Minibinder mutations against a Clostridium DUF3224 protein

The target is a DUF3224 domain-containing protein from Clostridium.

Target sequence: MTKIYDVVLNAPFGSQQGRITFVINGESLTGAIDGMGFKSKFNNGRIHGNNFEFSGEIKILLAKLKYSAKGILNGNLLSASVDTKYGTFSVTGSLISQS

Starting binder sequence: SEEEERRRAERYYRRKAERLYRRIRRYVHRYVRRQGADLSAEEIEEVIARKRRKLLREIREHGPEPEQKYILEVLMALDVLHEVKQRVAALLRQ

Predicted complex (target, then binder):
């Protein structure tokens, strides 16, 4: 099962838009994050009921940013928190495609 | 043309970056004031200037596309906020 969400990362100085693709196989969650000029894949995710989590690393030029995401897929709505070395940020989103 | 599209993207992301700088500057000065921490306006601006100098060096060395430059500016803004929060936390523990 593949689900695609349009998402918004909420930061104190403005929101950033992106897109997340989830590939769900049982409780295994893989996929990709696409936005702000970068794309990153993840293959270590888990989903239990509506609760999901995954982590990864994004490279932008010489910068590397590790992140850990946890959230809820509730119908067409996505809500999540992303932990980084810069702090924890909220993400909200809506389903745009599933197959 | 390809050059016209690059110039359009440069103007677009330059405007976004200008808005971002105004917002982060305003936010961190207000944050420090609300926390009551003894971190001066000059010290806050030093943090911003230092992170900006580092960013300019990376841009010069690697010549990123306009959207990539903007993302680096977003990361710099996050790094400024993080350092300011760390300095405030240290001051409040004293």

All structures and effects on binding described here are computed predictions, not laboratory measurements.

1. Does Glu67Asp make the starting design, the first template, bind the target better? Result: No, predicted binding stays about the same. In the binder's third helix, Glu67 lies against target Met36 and Gly37 and hydrogen-bonds to the Gly37 backbone. The shorter aspartate touches only Gly37 and loses that bond, while binder His82 loses its bond to the backbone of target Lys85. Neither bond appears essential. The template stays as it is.

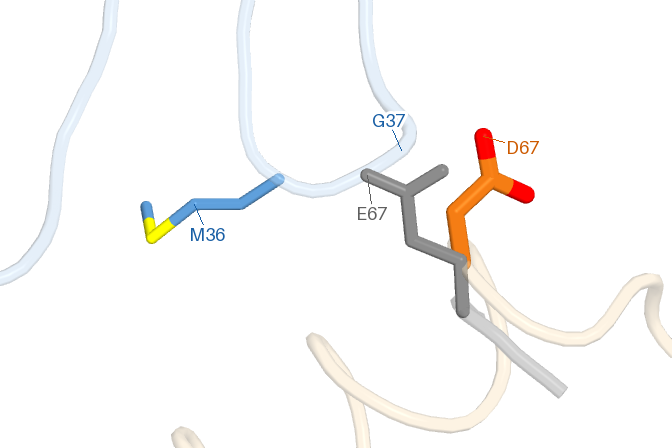
Glu67Asp is shown with the old side chain in gray, the new one in orange and target Met36 and Gly37 in blue. Here and below, any dashes link polar atoms that lie close in one sampled model; the text goes by what most predictions agree on, which may be fewer bonds.

2. Does Ala77Tyr leave binding unchanged? Result: Yes, it is predicted to be essentially unchanged. Ala77, in the third helix, rests against target Phe13, whereas the much larger tyrosine finds no consistent partner. Meanwhile, binder Asp79 gains a hydrogen bond to target Tyr86, so the loss and the gain may cancel. The template keeps alanine.

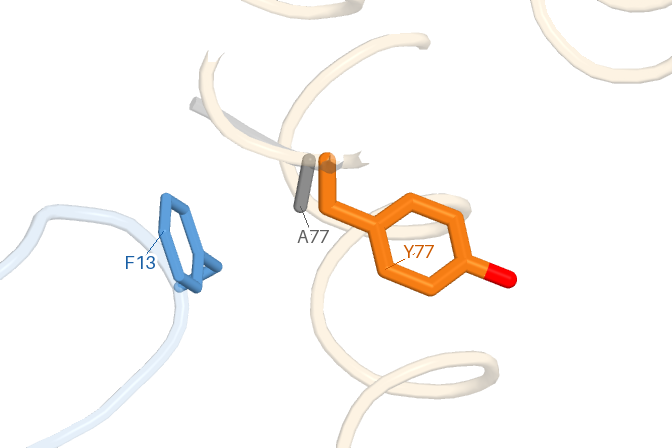
Ala77Tyr is shown with target Phe13.

3. Should Glu67Phe be a priority when choosing which binders to make? Result: No, deprioritize it; predicted binding falls. Phenylalanine cannot make the glutamate's hydrogen bond to target Gly37, and its rigid ring may fit poorly beside that loop. This is only an inference, because the variant cannot be placed reliably on the target. Glu67 stays.

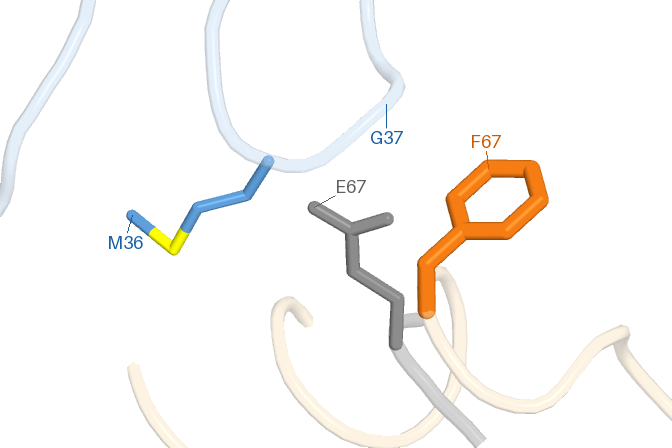
Glu67Phe is shown with target Met36 and Gly37.

4. Does the Glu67Met variant represent an improvement in binding? Result: No, modelled binding is neither better nor worse. Methionine keeps the contact with target Met36 but gives up Gly37 and its backbone hydrogen bond. A flexible, uncharged side chain seems to serve here about as well as an acidic one. The mutation is not carried forward.

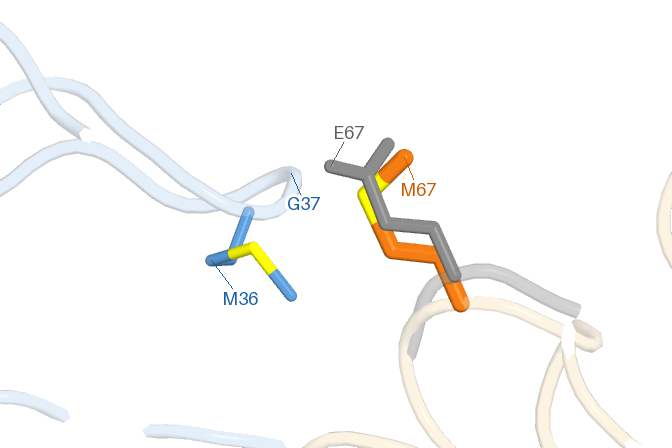
Glu67Met is shown with target Met36 and Gly37.

5. Is the Ile71Gly variant a stronger binder? Result: Yes, it is predicted to be far stronger. Ile71, in the third helix, presses against a hydrophobic patch formed by target Met36, Phe38 and Ile60. Glycine only grazes Met36 and Phe38, but the neighbouring binder residue, Tyr70, gains a hydrogen bond to target Gln16. Although glycine usually destabilizes a helix, removing the side chain may let this helix settle more comfortably against the target. This variant becomes the template.

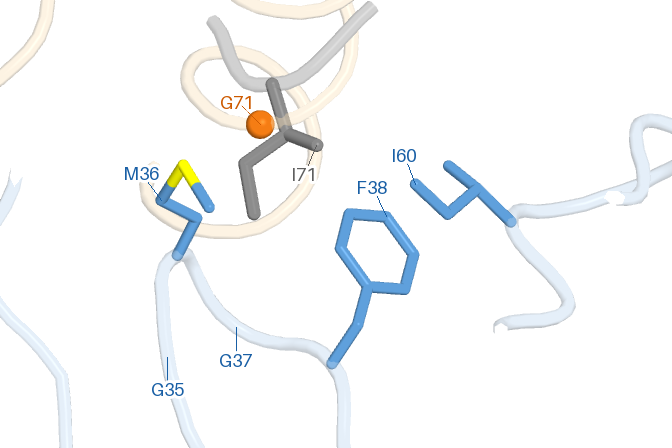
Ile71Gly is shown with target Gly35, Met36, Gly37, Phe38 and Ile60.

6. Does Leu78Arg reduce the binder's affinity for the target? Result: Yes, predicted affinity drops sharply. Leu78, in the third helix, sits among target Phe13, Tyr86 and Phe89, and arginine keeps only Phe89. The binder also shifts: its Tyr70 loses both the hydrogen bond to target Gln16 and a contact with Met36, and its His82 leaves target Tyr86. A long, charged side chain probably suits this aromatic cluster poorly. The template keeps leucine.

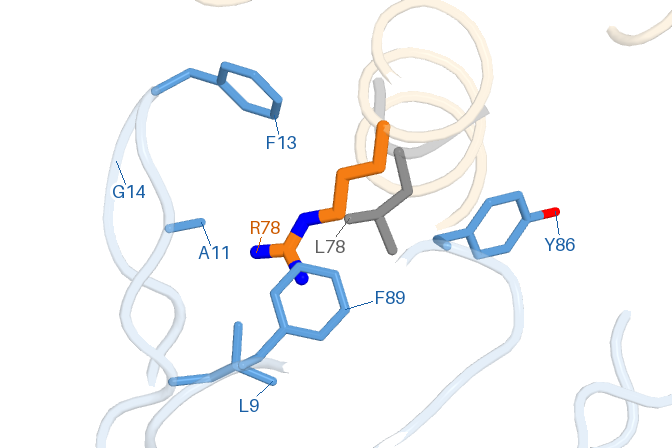
Leu78Arg is shown with target Leu9, Ala11, Phe13, Gly14, Tyr86 and Phe89.

7. Does His62Lys make the binder bind the target better? Result: No, computed binding stays about level. His62, in the second helix, touches Leu61 and Leu62 in a target loop. Lysine retains only Leu61, and binder Tyr70 loses its contact with target Met36. These losses seem to cost little, perhaps because the hydrocarbon part of lysine can partly stand in for the ring. His62 remains in the template.

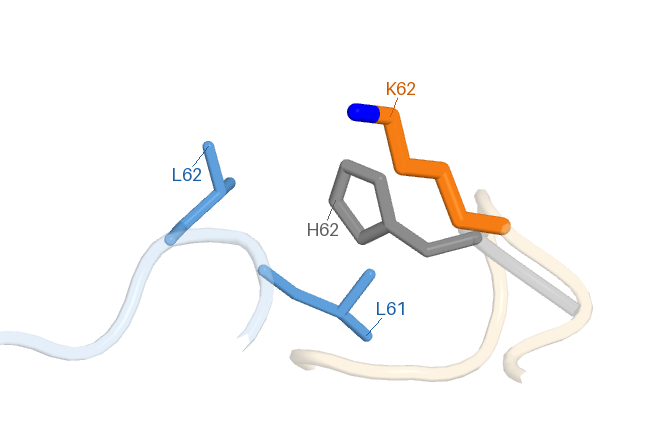
His62Lys is shown with target Leu61 and Leu62.

8. Does His62Trp leave binding unchanged? Result: Yes, the prediction is much the same. Tryptophan meets target Leu61 and Leu62, just as histidine does. The larger ring reaches no new partner, which may be why its extra hydrophobic surface brings no benefit. The template is unaltered.

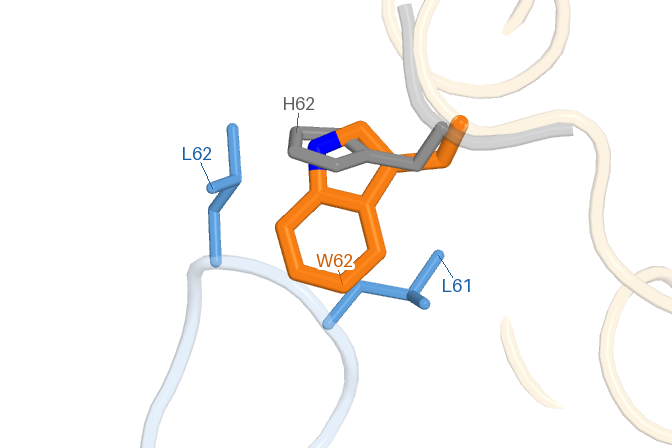
His62Trp is shown with target Leu61 and Leu62.

9. Should Glu58His be prioritized among the binders to make? Result: No, deprioritize it; binding is expected to fall. Glu58, in the second helix, only brushes target Leu61, while histidine leans on target Leu62. With that change, binder His62 loses target Leu61 and binder Tyr70 loses target Met36. The new contact may displace better ones, though similar losses are tolerated in step 7, so the contacts do not fully explain the decline. Glu58 stays.

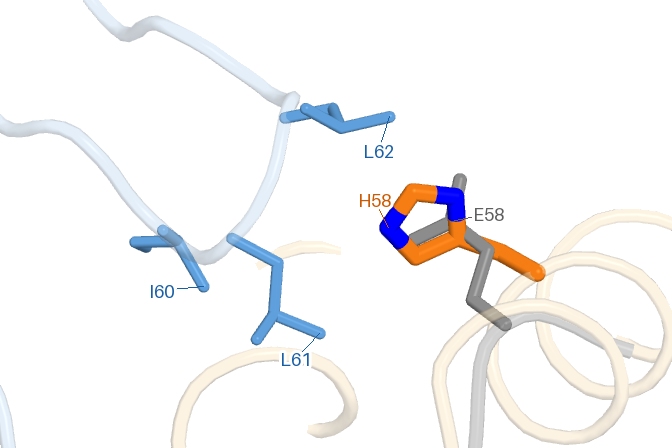
Glu58His is shown with target Ile60, Leu61 and Leu62.

10. Does the Glu67Tyr variant represent an improvement in binding? Result: No, it is predicted to be a large regression. The template's glutamate contacts target Met36 and Gly37 and bonds to the Gly37 backbone, but the tyrosine variant yields no trustworthy arrangement to compare. Together with step 3, this suggests that an aromatic ring is the difficulty, since aspartate and methionine both give up the hydrogen bond at little cost. The template keeps glutamate.

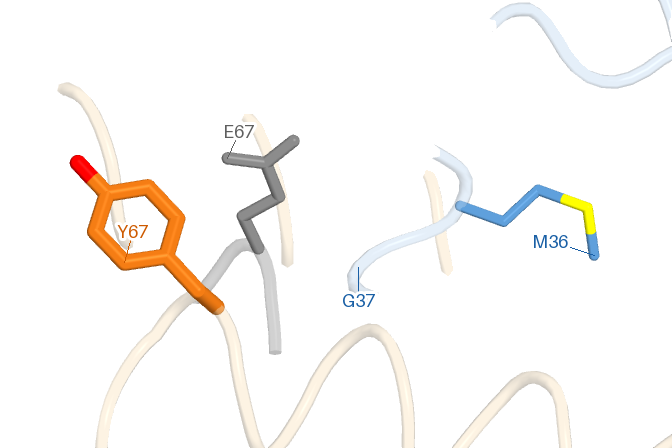
Glu67Tyr is shown with target Met36 and Gly37.

11. Is the Arg23Lys variant a stronger binder? Result: No, it is expected to bind about as well. Arg23, in the first helix, lies against target Phe13, and lysine does the same. Both carry a positive charge at the end of a long hydrocarbon stem, so they probably offer the ring a similar surface. Arg23 is retained.

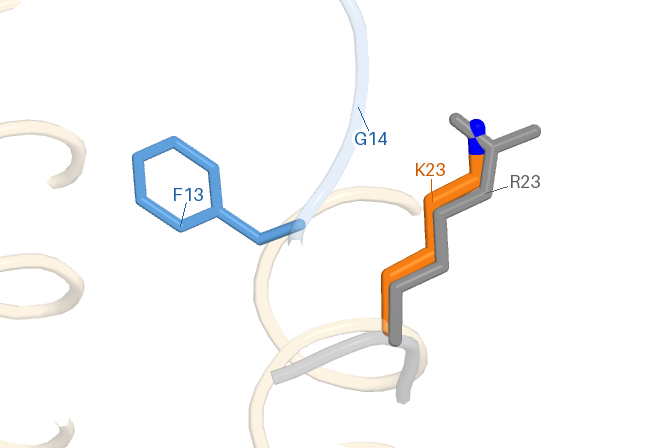
Arg23Lys is shown with target Phe13 and Gly14.

12. Does Gly71Phe reduce the binder's affinity for the target? Result: Yes, modelled affinity decreases. Where glycine scarcely reaches target Met36 and Phe38, phenylalanine engages both, along with Ile58 and Ile60. Binder Tyr70, however, loses its contact with target Met36. The ring matches the patch chemically, but its bulk may hold the helix away from its best position. Gly71 stays.

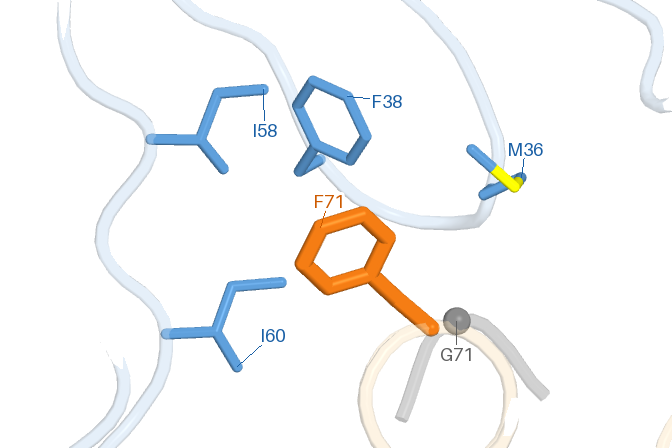
Gly71Phe is shown with target Met36, Phe38, Ile58 and Ile60.

13. Does Ile24Met make the binder bind the target better? Result: Yes, predicted binding goes up. Both side chains touch target Phe13 from the first helix, so the contact changes lie elsewhere. Binder Tyr27 now reaches Phe13 too, binder Leu78 trades Phe13 for target Pro12, and binder Asp79 gains a hydrogen bond to target Tyr86. Unbranched, flexible methionine may let its neighbours fit better around this target loop. The variant, carrying Met24 and Gly71, becomes the template.

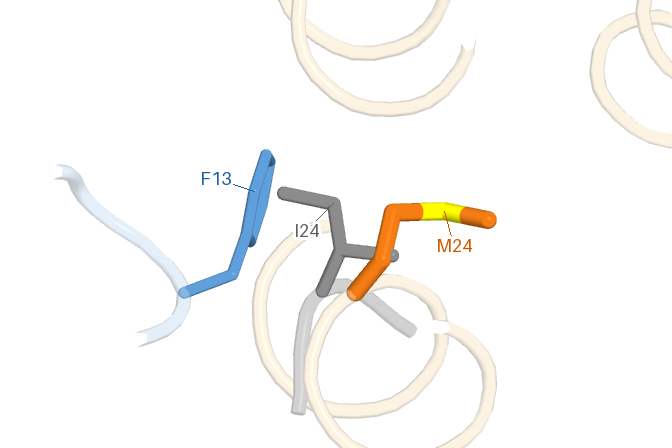
Ile24Met is shown with target Phe13.

14. Does Leu78Glu leave binding unchanged? Result: No, computed binding goes down. In this template Leu78 touches target Pro12 and Tyr86, whereas glutamate touches Phe13, Tyr86 and Phe89. Those rings probably compensate poorly for the water a carboxylate must shed to sit among them. Taken with step 6, this suggests that neither charge suits the position. Leucine is kept.

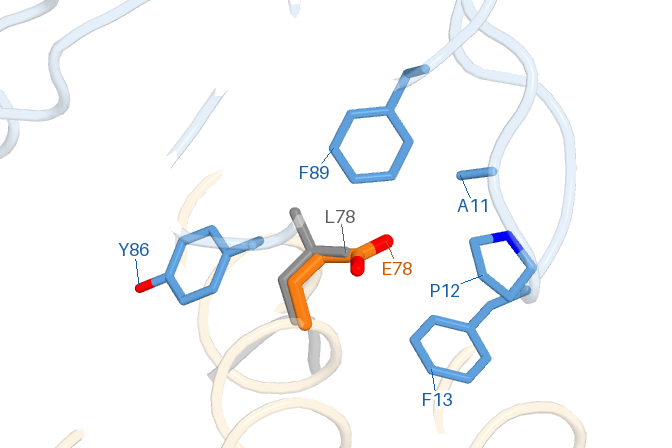
Leu78Glu is shown with target Ala11, Pro12, Phe13, Tyr86 and Phe89.

15. Should Gly71Val be a priority when choosing which binders to make? Result: No, deprioritize it; predicted binding falls steeply. Valine replaces glycine's glancing touch with packing against target Met36, Phe38 and Ile60, the partners isoleucine has in the starting design. Along the same helix, binder Tyr70 loses its hydrogen bond to target Gln16, binder Val74 loses target Met36, and binder Leu78 loses target Pro12. Even a small branched side chain seems to act as a wedge here. The template keeps glycine.

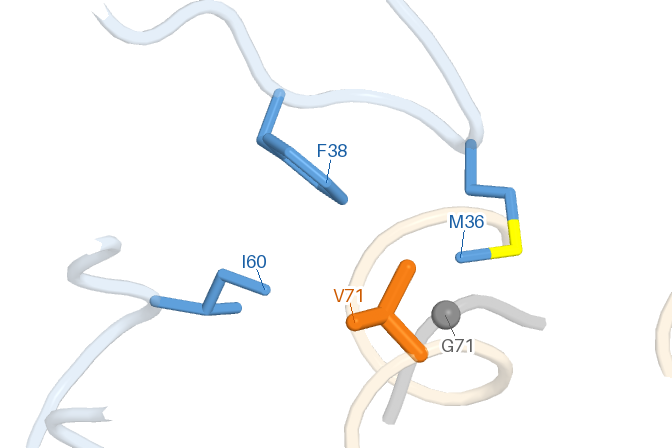
Gly71Val is shown with target Met36, Phe38 and Ile60.

16. Does the Arg23Leu variant represent an improvement in binding? Result: No, predicted binding is neither better nor worse. Leucine takes over arginine's contact with target Phe13, while binder Leu78 loses its contact with target Pro12. Since arginine, lysine and leucine all fare alike, hydrocarbon surface probably matters more here than charge. The mutation is not carried forward.

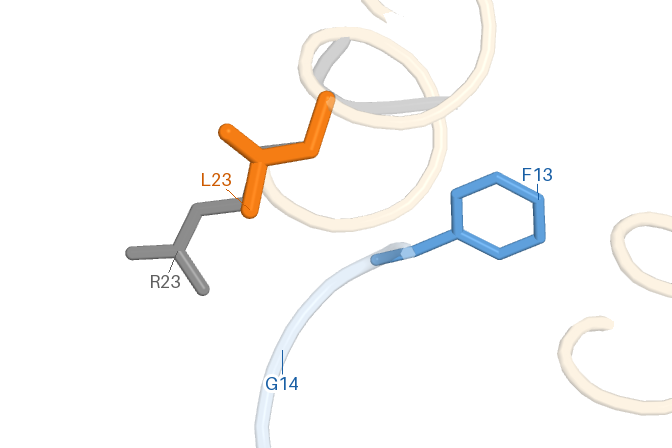
Arg23Leu is shown with target Phe13 and Gly14.

17. Is the Lys16Leu variant a stronger binder? Result: No, it is predicted to bind about as well. Neither lysine nor leucine makes a lasting contact with the target from this position in the first helix, so the added hydrophobicity apparently has nothing to act on. The template keeps Lys16.

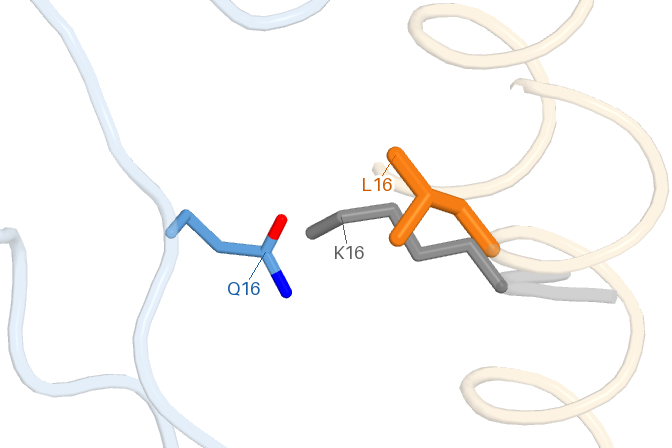
Binder mutation Lys16Leu is shown with target Gln16.

The best design overall is Ile24Met + Ile71Gly. It is predicted to bind far better than the starting design, and its interface is modelled with confidence.

Final binder sequence: SEEEERRRAERYYRRKAERLYRRMRRYVHRYVRRQGADLSAEEIEEVIARKRRKLLREIREHGPEPEQKYGLEVLMALDVLHEVKQRVAALLRQ

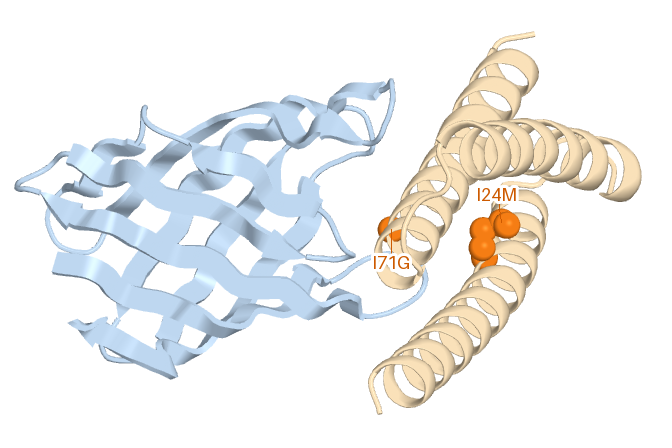
The whole final complex is shown with the target in pale blue, the binder in pale orange and the changes from the start, Ile24Met + Ile71Gly, as orange spheres.

The predictions favor a binder that surrounds target Pro12 and Phe13 with nonpolar surface, supplied here by binder Leu20, Arg23, Met24, Tyr27, Ala77, Leu78 and Leu81. Flexible methionine is preferred to isoleucine at position 24, and hydrophobic leucine to either charged residue tried at 78. Position 23 accepts arginine, lysine or leucine. Binder Leu78, Asp79 and His82 also meet target Tyr86, with Asp79 providing a hydrogen bond.

Opposite target Met36 and Phe38, the predictions favor leaving room, with glycine at binder position 71. Its neighbours make the contacts: Tyr70 hydrogen-bonds to target Gln16, Val74 meets target Met36, Gln68 meets target Gly37, and Leu72 lies against target Ile60 and Leu61. Binder position 67 does about equally well with glutamate, aspartate or methionine, as does position 62 with histidine, lysine or tryptophan.

The changes to avoid, according to the predictions, are phenylalanine or tyrosine at binder position 67, a charge at 78, histidine at 58 and added bulk at 71, especially the beta-branched valine and isoleucine. A side chain that gains contacts of its own can still weaken predicted binding, so each is best judged by how the whole interface fits.